# Antibody Fv variants against an anti-anti-sigma regulatory factor

A leucine on one helix of the target, an anti-anti-sigma regulatory factor from Rhodospirillales, sits among loops from both chains of an antibody Fv. All structures described here are predicted, and the effect of each change on binding is computed from those models rather than measured.

Target sequence: MKALLSHAESVLTVSLDGCLDHTAGSSCQQLIDEIAPIRVSRVVLDLSRVPRIDSVGLGMLHLVRDTVTGIGARMTLRGAPPTVLRLLELTGSDQVFDLE

Starting Fv: VH: QVQLVQSGAEVKKPGASVKVSCKAFGYTNLFYNAHWVRQAPGQGLEWVGWIDFMIGLTRYAQKFQGRVTMTRDTSISTAYMELSRLRSDDTAVYYCARMYLRGDYYLDSWGQGTMVTVSS VL: DIQMTQSPSSVSASVGDRVTIACQASQYNGDPVNWYQQRPGKAPQLLIYKTSSLASGVPSRFSGSGSGTDFTLTINSLQPEDFATYYCQQLTRVSMTFGGGTKLEIK

Predicted structure:
Amino acid sequence: MKALLSHAESVLTVSLDGCLDHTAGSSCQQLIDEIAPIRVSRVVLDLSRVPRIDSVGLGMLHLVRDTVTGIGARMTLRGAPPTVLRLLELTGSDQVFDLE
Amino acid sequence: QVQLVQSGAEVKKPGASVKVSCKAFGYTNLFYNAHWVRQAPGQGLEWVGWIDFMIGLTRYAQKFQGRVTMTRDTSISTAYMELSRLRSDDTAVYYCARMYLRGDYYLDSWGQGTMVTVSS
Amino acid sequence: DIQMTQSPSSVSASVGDRVTIACQASQYNGDPVNWYQQRPGKAPQLLIYKTSSLASGVPSRFSGSGSGTDFTLTINSLQPEDFATYYCQQLTRVSMTFGGGTKLEIK
């Protein structure tokens, strides 16, 4: 899993590419470390190139949300493929993320 | 191979609350929803809601909003459903059932059911 | 707020008969239908998932089909152990809805 960060005004956009699963742990920690010092009002995770999330990947999304909340920003998930979106809904994660 | 074992039958008065437990045996994977489905005597199946076992978030059928609370304890693989302000039409067998979140979505394991009787 | 309507509500049949049970969703949402068998005094058990796939251990005399809002369960060559109540079920986003059930009785 790869992450590309793009900062414009008060929005940080993070474009993820690849599966968000047990193999993404180090990439997820790097992303958290990169977000933590940034000062924005909104973080957007673009999931359009994330074809699959497993239980570990879902936990990672919640950890990223904790970091984003910790810097005082709101987090949005953008472009989740249908299978990923369904899993977010069936875990109740749609209740704690803004979805686009 | 997965077995869901529920708590025993309960007799309650109107206005009381009941808490039913559902313990899972034979696996350690937390990636599932625990569903609760009830069946009044001689009637069909009625979905009450689910709790996501890993994250602990819930979704309830509209009919039960405000009266039902679902919780879980991952350390003992147990889900709970509490229904408050009981009335006679809450008399039913309450089933827990598992929906694994990898693959296709269906209720693959069911508990034996817990009879809850609400009578004055 | 999908409703699932099953028909008939009950049916009497003989061993060896072919039985068809219908299930209709109140609106199209693209989701598949699952079927459950409930024997008297027992919890329901998965019979068919994803409209037409047999659950593990389910005999080939059971089949499911359907599309749109119309779904069917067919039992070919009915056996004594098939006398039970059958429920269709649909999961729509985050909500689960059951049909009213079809009781299959031996004649």

Binder residues are marked HC (heavy chain) or LC (light chain), and unmarked residues belong to the target. Numbering is sequential along each chain and follows no antibody scheme.

The leucine is L90. In the starting model, HC W50, HC M99, HC L101, HC Y105 and LC L91 surround it, and HC N33 hydrogen-bonds to its backbone. The site also includes the helical residues S55, L58, H62, L87, T91 and Q95, and the loop residues D54 and G92. R86, E89 and D94 form salt bridges with the binder. Each trial modifies the best design so far, the incumbent, and is compared with it.

Trial 1. HC D52→N replaces a CDR-H2 aspartate that rests against T91. The variant is a better predicted binder and becomes the incumbent. The asparagine keeps the T91 contact, and HC F31 now reaches T91 too. A neutral amide may be easier to bury than a carboxylate of similar shape, which has no positive target partner here.

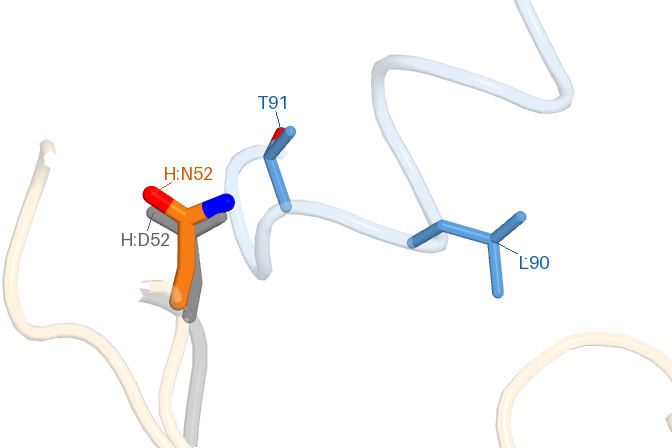
HC D52→N is shown with the old side chain in gray, the new one in orange, and target L90 and T91 in blue. Throughout, dashed lines are the polar contacts of just the one model drawn; the description keeps to bonds found in a majority of the models.

Trial 2. HC F31→T alters a CDR-H1 phenylalanine whose ring lies across D54, S55, L58, L87 and T91. The modelled interface deteriorates, and the incumbent stays. Threonine reaches only S55, and the salt bridge between LC D31 and R86 also disappears. The short side chain probably cannot span the two stretches of target that the ring connects.

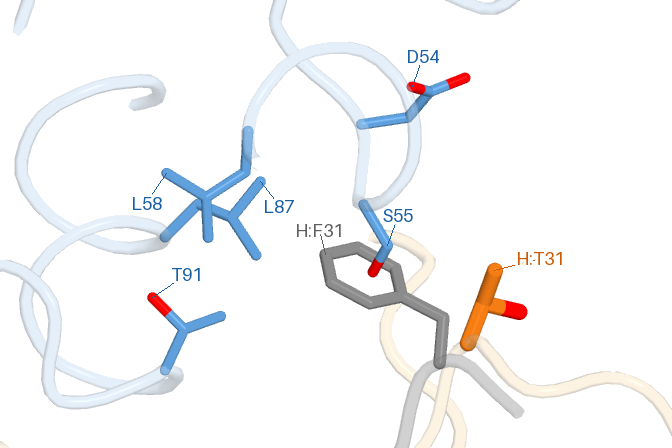
HC F31→T is shown with target D54, S55, L58, L87 and T91.

Trial 3. HC Y100→D exchanges a CDR-H3 tyrosine that has no persistent contact with the target. The variant is superior by the score, and the change is carried forward. The aspartate makes no lasting contact either, so the contacts do not explain the gain. An indirect effect on loop shape or charge is possible.

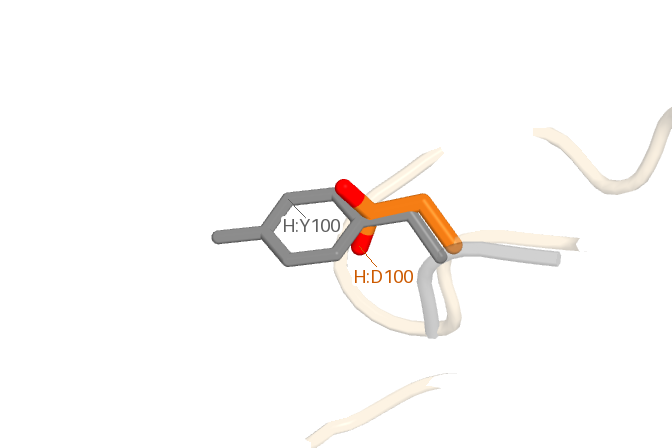
HC Y100→D is shown with no target residue near enough to be drawn.

Trial 4. HC F31→S puts a small polar residue in place of the ring covering D54, S55, L58, L87 and T91. This is predicted to diminish binding sharply and is not kept. Serine hydrogen-bonds to S55 and LC R93 gains packing against E89, while HC M54 loses touch with L58. A hydrogen bond appears to be poor compensation for the broad surface that phenylalanine buries.

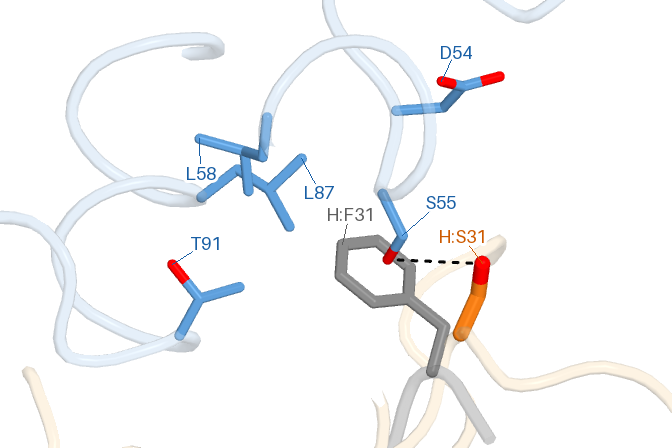
HC F31→S appears beside target D54, S55, L58, L87 and T91.

Trial 5. HC N52→D + LC D31→E restores the aspartate beside T91 and lengthens the CDR-L1 acid that pairs with R86. The result is a poorer predicted binder, so the incumbent stands. Both contacts persist, and LC R93 adds a salt bridge to D94. Trial 1 suggests that the returning charge at HC 52 contributes to the loss, but the effect of the light-chain change cannot be separated.

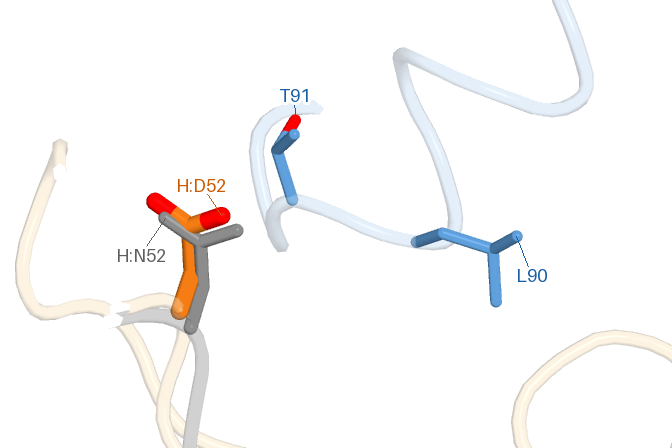
HC N52→D is drawn with target L90 and T91.

Trial 6. HC W50→R replaces the CDR-H2 tryptophan that lies against L90, T91 and G92. The variant is expected to be a much weaker binder and is set aside. Arginine hydrogen-bonds to the backbone of E89 and L90. In the light chain, a backbone hydrogen bond to R86 passes from LC R93 to LC T92, and packing against E89 passes from LC V94 to LC R93. The likely cost is the exchange of a flat, largely nonpolar cover for L90 for a flexible charged group.

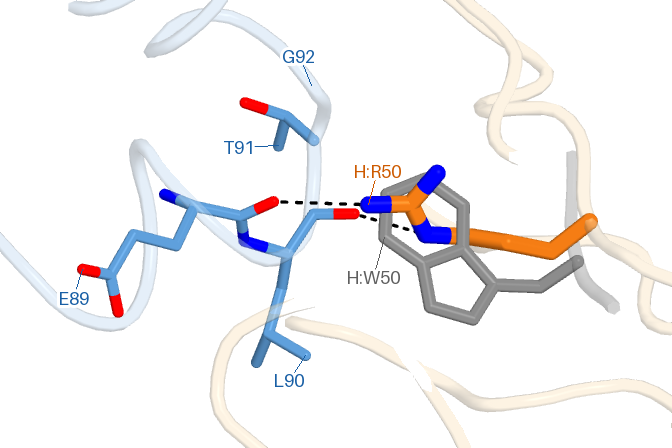
HC W50→R is shown with target E89, L90, T91 and G92.

Trial 7. HC R59→P + LC V94→S changes the CDR-H2 arginine paired with D94 and the CDR-L3 valine touching E89 and L90. The modelled interface deteriorates greatly, and neither change is retained. Proline only grazes Q95, and serine scarcely reaches E89. The backbone hydrogen bond from HC T58 to Q95 is lost, as is the contact of HC L101 with L90. Proline may distort the neighbouring backbone while serine removes nonpolar packing, but their shares of the loss are unknown.

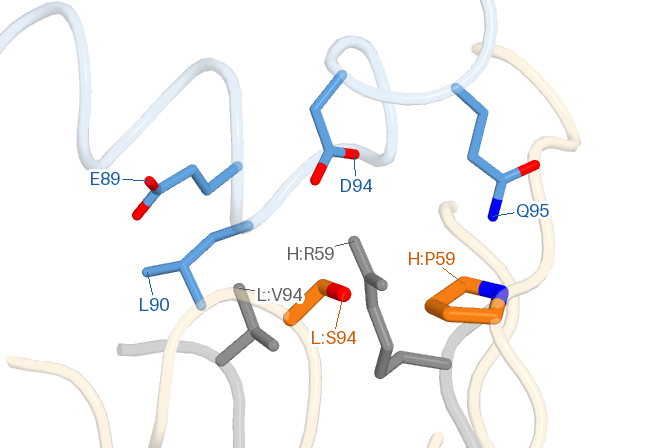
HC R59→P + LC V94→S is shown with target E89, L90, D94 and Q95.

Trial 8. HC T58→A trims a CDR-H2 residue whose backbone hydrogen-bonds to Q95. Predicted binding is essentially unchanged, and the incumbent keeps its threonine. Alanine makes the same bond, presumably because a main-chain interaction needs neither the hydroxyl nor the branch of threonine.

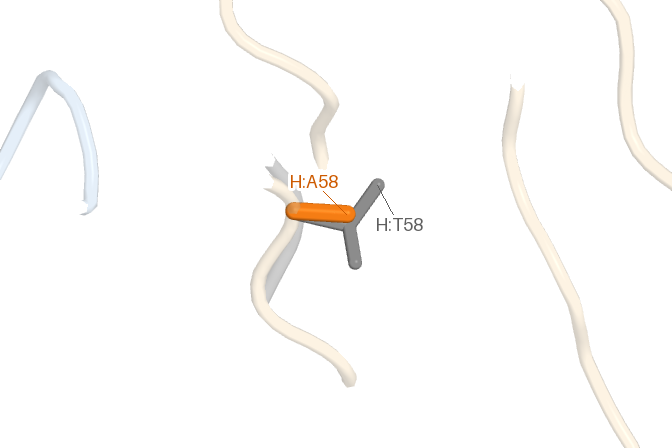
HC T58→A is shown without target residues, none being close enough to draw.

Trial 9. HC L101→R introduces a charge at a CDR-H3 position nestled against L87 and L90. The variant is far inferior by the score and is dropped. The prediction yields no reliable placement on the target, so no new contacts can be assigned. A plausible cause is the cost of burying a charged side chain against two leucines.

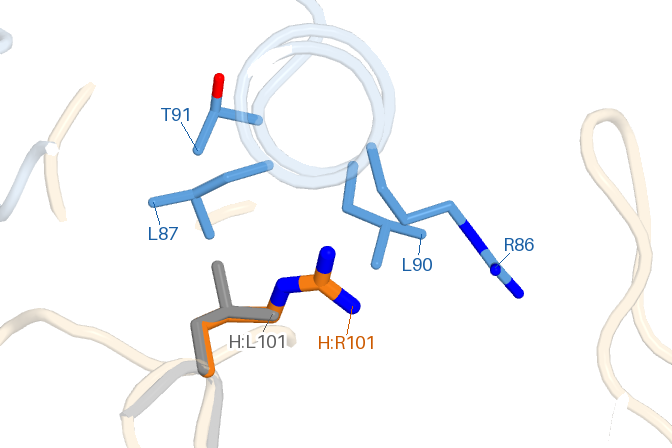
HC L101→R is laid onto the earlier design's pose, with target R86, L87, L90 and T91.

Trial 10. HC F31→Y adds a hydroxyl to the ring that contacts D54, S55, L58, L87 and T91. The change is predicted to diminish binding, and phenylalanine stays. Tyrosine still meets D54, S55 and L87, but no longer L58 or T91. The hydroxyl may be too bulky or too polar for the ring to settle in the same place.

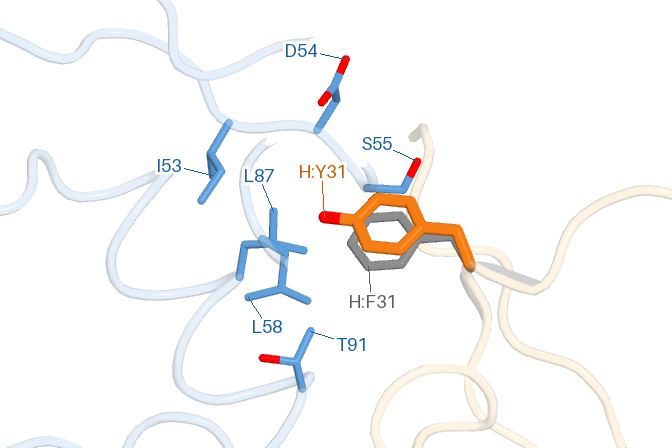
HC F31→Y is drawn with target I53, D54, S55, L58, L87 and T91.

Trial 11. HC F31→I substitutes a branched aliphatic side chain for the same ring over D54, S55, L58, L87 and T91. This variant is a far poorer predicted binder and is not adopted. Isoleucine touches only S55. Together with the threonine, serine and tyrosine variants, this suggests that the position depends on the reach and flat shape of an unsubstituted ring, beyond hydrophobicity alone. The contacts do not explain why isoleucine costs more than threonine does in trial 2.

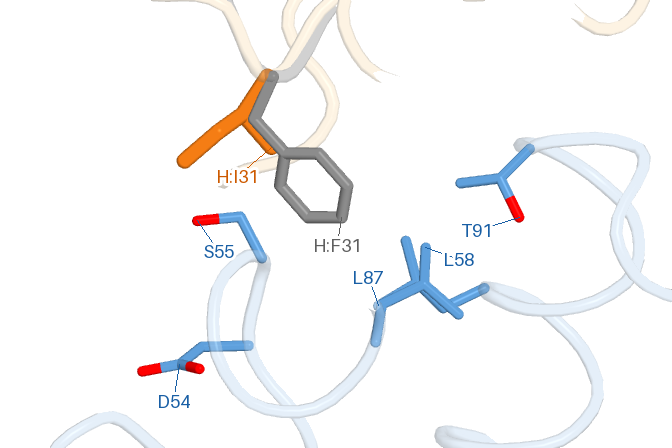
HC F31→I is shown against target D54, S55, L58, L87 and T91.

Trial 12. HC I55→Y + HC L57→T alters two CDR-H2 residues, an isoleucine touching L58 and H62 and a leucine touching G92 and V96. The modelled interface improves, and both changes enter the incumbent. Tyrosine lies against L58 and T91, while threonine keeps the G92 contact and hydrogen-bonds to the T91 backbone. HC Y105 also gains contact with R86. In exchange, HC W50 leaves T91, HC M54 leaves L58, and LC L91 loses its backbone hydrogen bond to R86. Aromatic packing and a polar bond around T91 may outweigh these losses, although neither change can be credited alone.

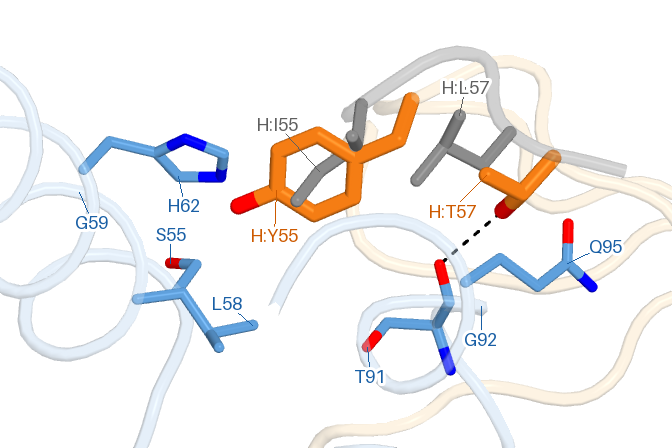
HC I55→Y + HC L57→T is shown with target S55, L58, G59, H62, T91, G92 and Q95.

Trial 13. HC Y55→F removes the hydroxyl from the ring now resting on L58 and T91. The two designs are about level by the score, so tyrosine is retained. Phenylalanine touches the same residues, which suggests that the ring supplies the packing and the hydroxyl adds little.

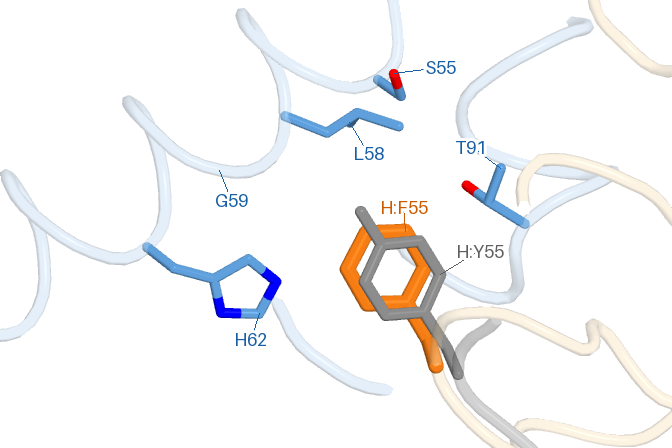
HC Y55→F appears with target S55, L58, G59, H62 and T91.

Trial 14. HC M54→T + HC L101→W shortens the CDR-H2 methionine next to S55 and enlarges the CDR-H3 leucine next to L87 and L90. A much weaker binder is expected, and the incumbent is unchanged. Threonine has no consistent target contact, whereas tryptophan meets S55, L87 and T91 but not L90. HC N52 gains a hydrogen bond to the L90 backbone, but HC F31 loses D54, L58 and L87. The indole may crowd the phenylalanine off its surface, though the change at HC 54 could also contribute.

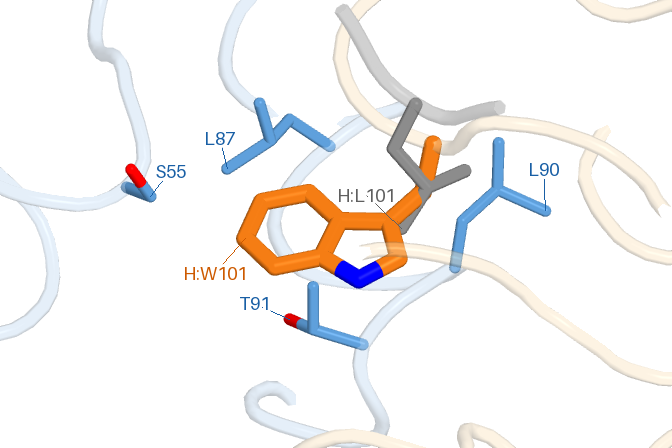
HC L101→W is drawn with target S55, L87, L90 and T91.

Trial 15. HC R59→Y places an uncharged aromatic residue where arginine forms a salt bridge with D94. Predicted binding is about the same, and arginine stays. Tyrosine does not engage the target in any sustained way. The salt bridge therefore seems to add little, perhaps because water competes for both charges.

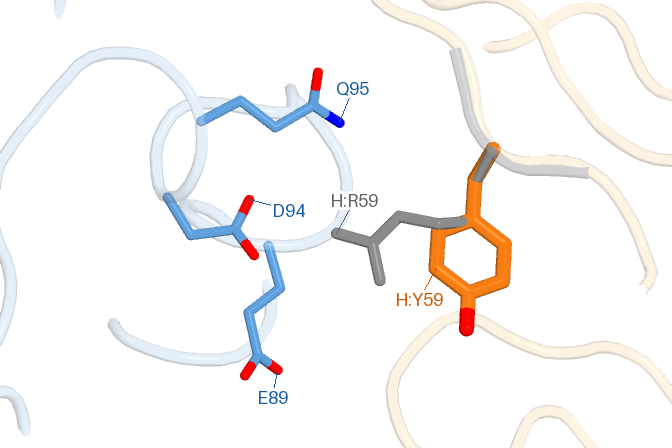
HC R59→Y is shown with target E89, D94 and Q95.

Trial 16. HC R59→K exchanges the same partner of D94 for another positive residue. The variant is a comparable predicted binder and does not replace the incumbent. Lysine keeps the charge but forms no stable contact. Since both lysine and tyrosine are tolerated, the loss in trial 7 more likely reflects the proline, the light-chain serine or both than the missing salt bridge.

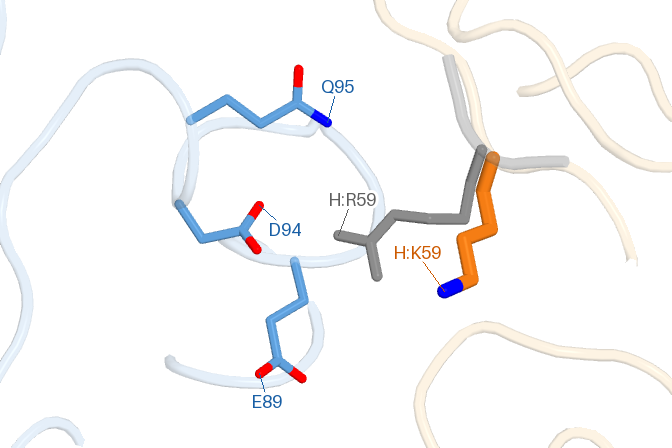
HC R59→K appears beside target E89, D94 and Q95.

The best design in the series is the incumbent from trial 12, which carries HC D52→N + HC I55→Y + HC L57→T + HC Y100→D and an unchanged light chain. It is a far better predicted binder than the starting Fv, and its interface is modelled with confidence.

Final Fv: VH: QVQLVQSGAEVKKPGASVKVSCKAFGYTNLFYNAHWVRQAPGQGLEWVGWINFMYGTTRYAQKFQGRVTMTRDTSISTAYMELSRLRSDDTAVYYCARMDLRGDYYLDSWGQGTMVTVSS VL: DIQMTQSPSSVSASVGDRVTIACQASQYNGDPVNWYQQRPGKAPQLLIYKTSSLASGVPSRFSGSGSGTDFTLTINSLQPEDFATYYCQQLTRVSMTFGGGTKLEIK

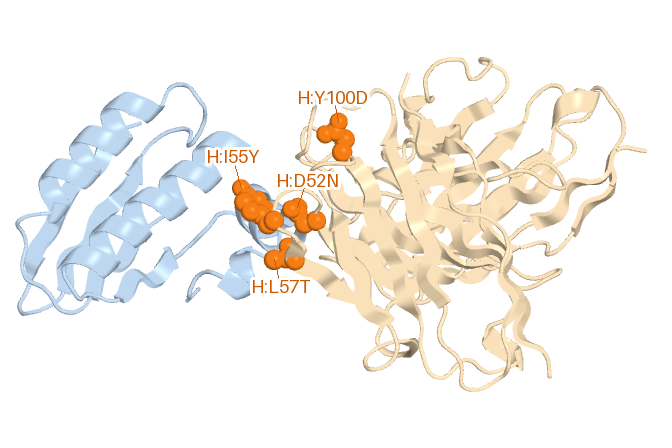
The whole final complex is shown with the target in pale blue, the binder in pale orange, and the side chains that differ from the start as orange spheres.

For this target, the predictions favor a closely fitted nonpolar surface over L58, L87, L90 and T91. Its best-supported parts are phenylalanine at HC 31, reaching from S55 to L87, tryptophan at HC 50 against L90, and leucine at HC 101 against L87 and L90. Near T91, the models prefer neutral asparagine to aspartate at HC 52, and they favor an aromatic ring at HC 55, either tyrosine or phenylalanine, combined with a hydrogen-bonding threonine at HC 57. Aspartate is preferred to tyrosine at HC 100, for reasons the contacts do not reveal.

The predictions are more permissive at HC 58, which accepts alanine, and at HC 59, which can do without its salt bridge. The hydrogen bond from HC N33 and the light-chain salt bridges to R86 and E89 remain in the final model, but no trial isolates their value. The models argue against arginine beside L90 at HC 50 or HC 101, and against smaller or hydroxyl-bearing residues at HC 31. Tryptophan at HC 101 with threonine at HC 54, and proline at HC 59 with serine at LC 94, are also disfavored, though that evidence applies only to the pairs.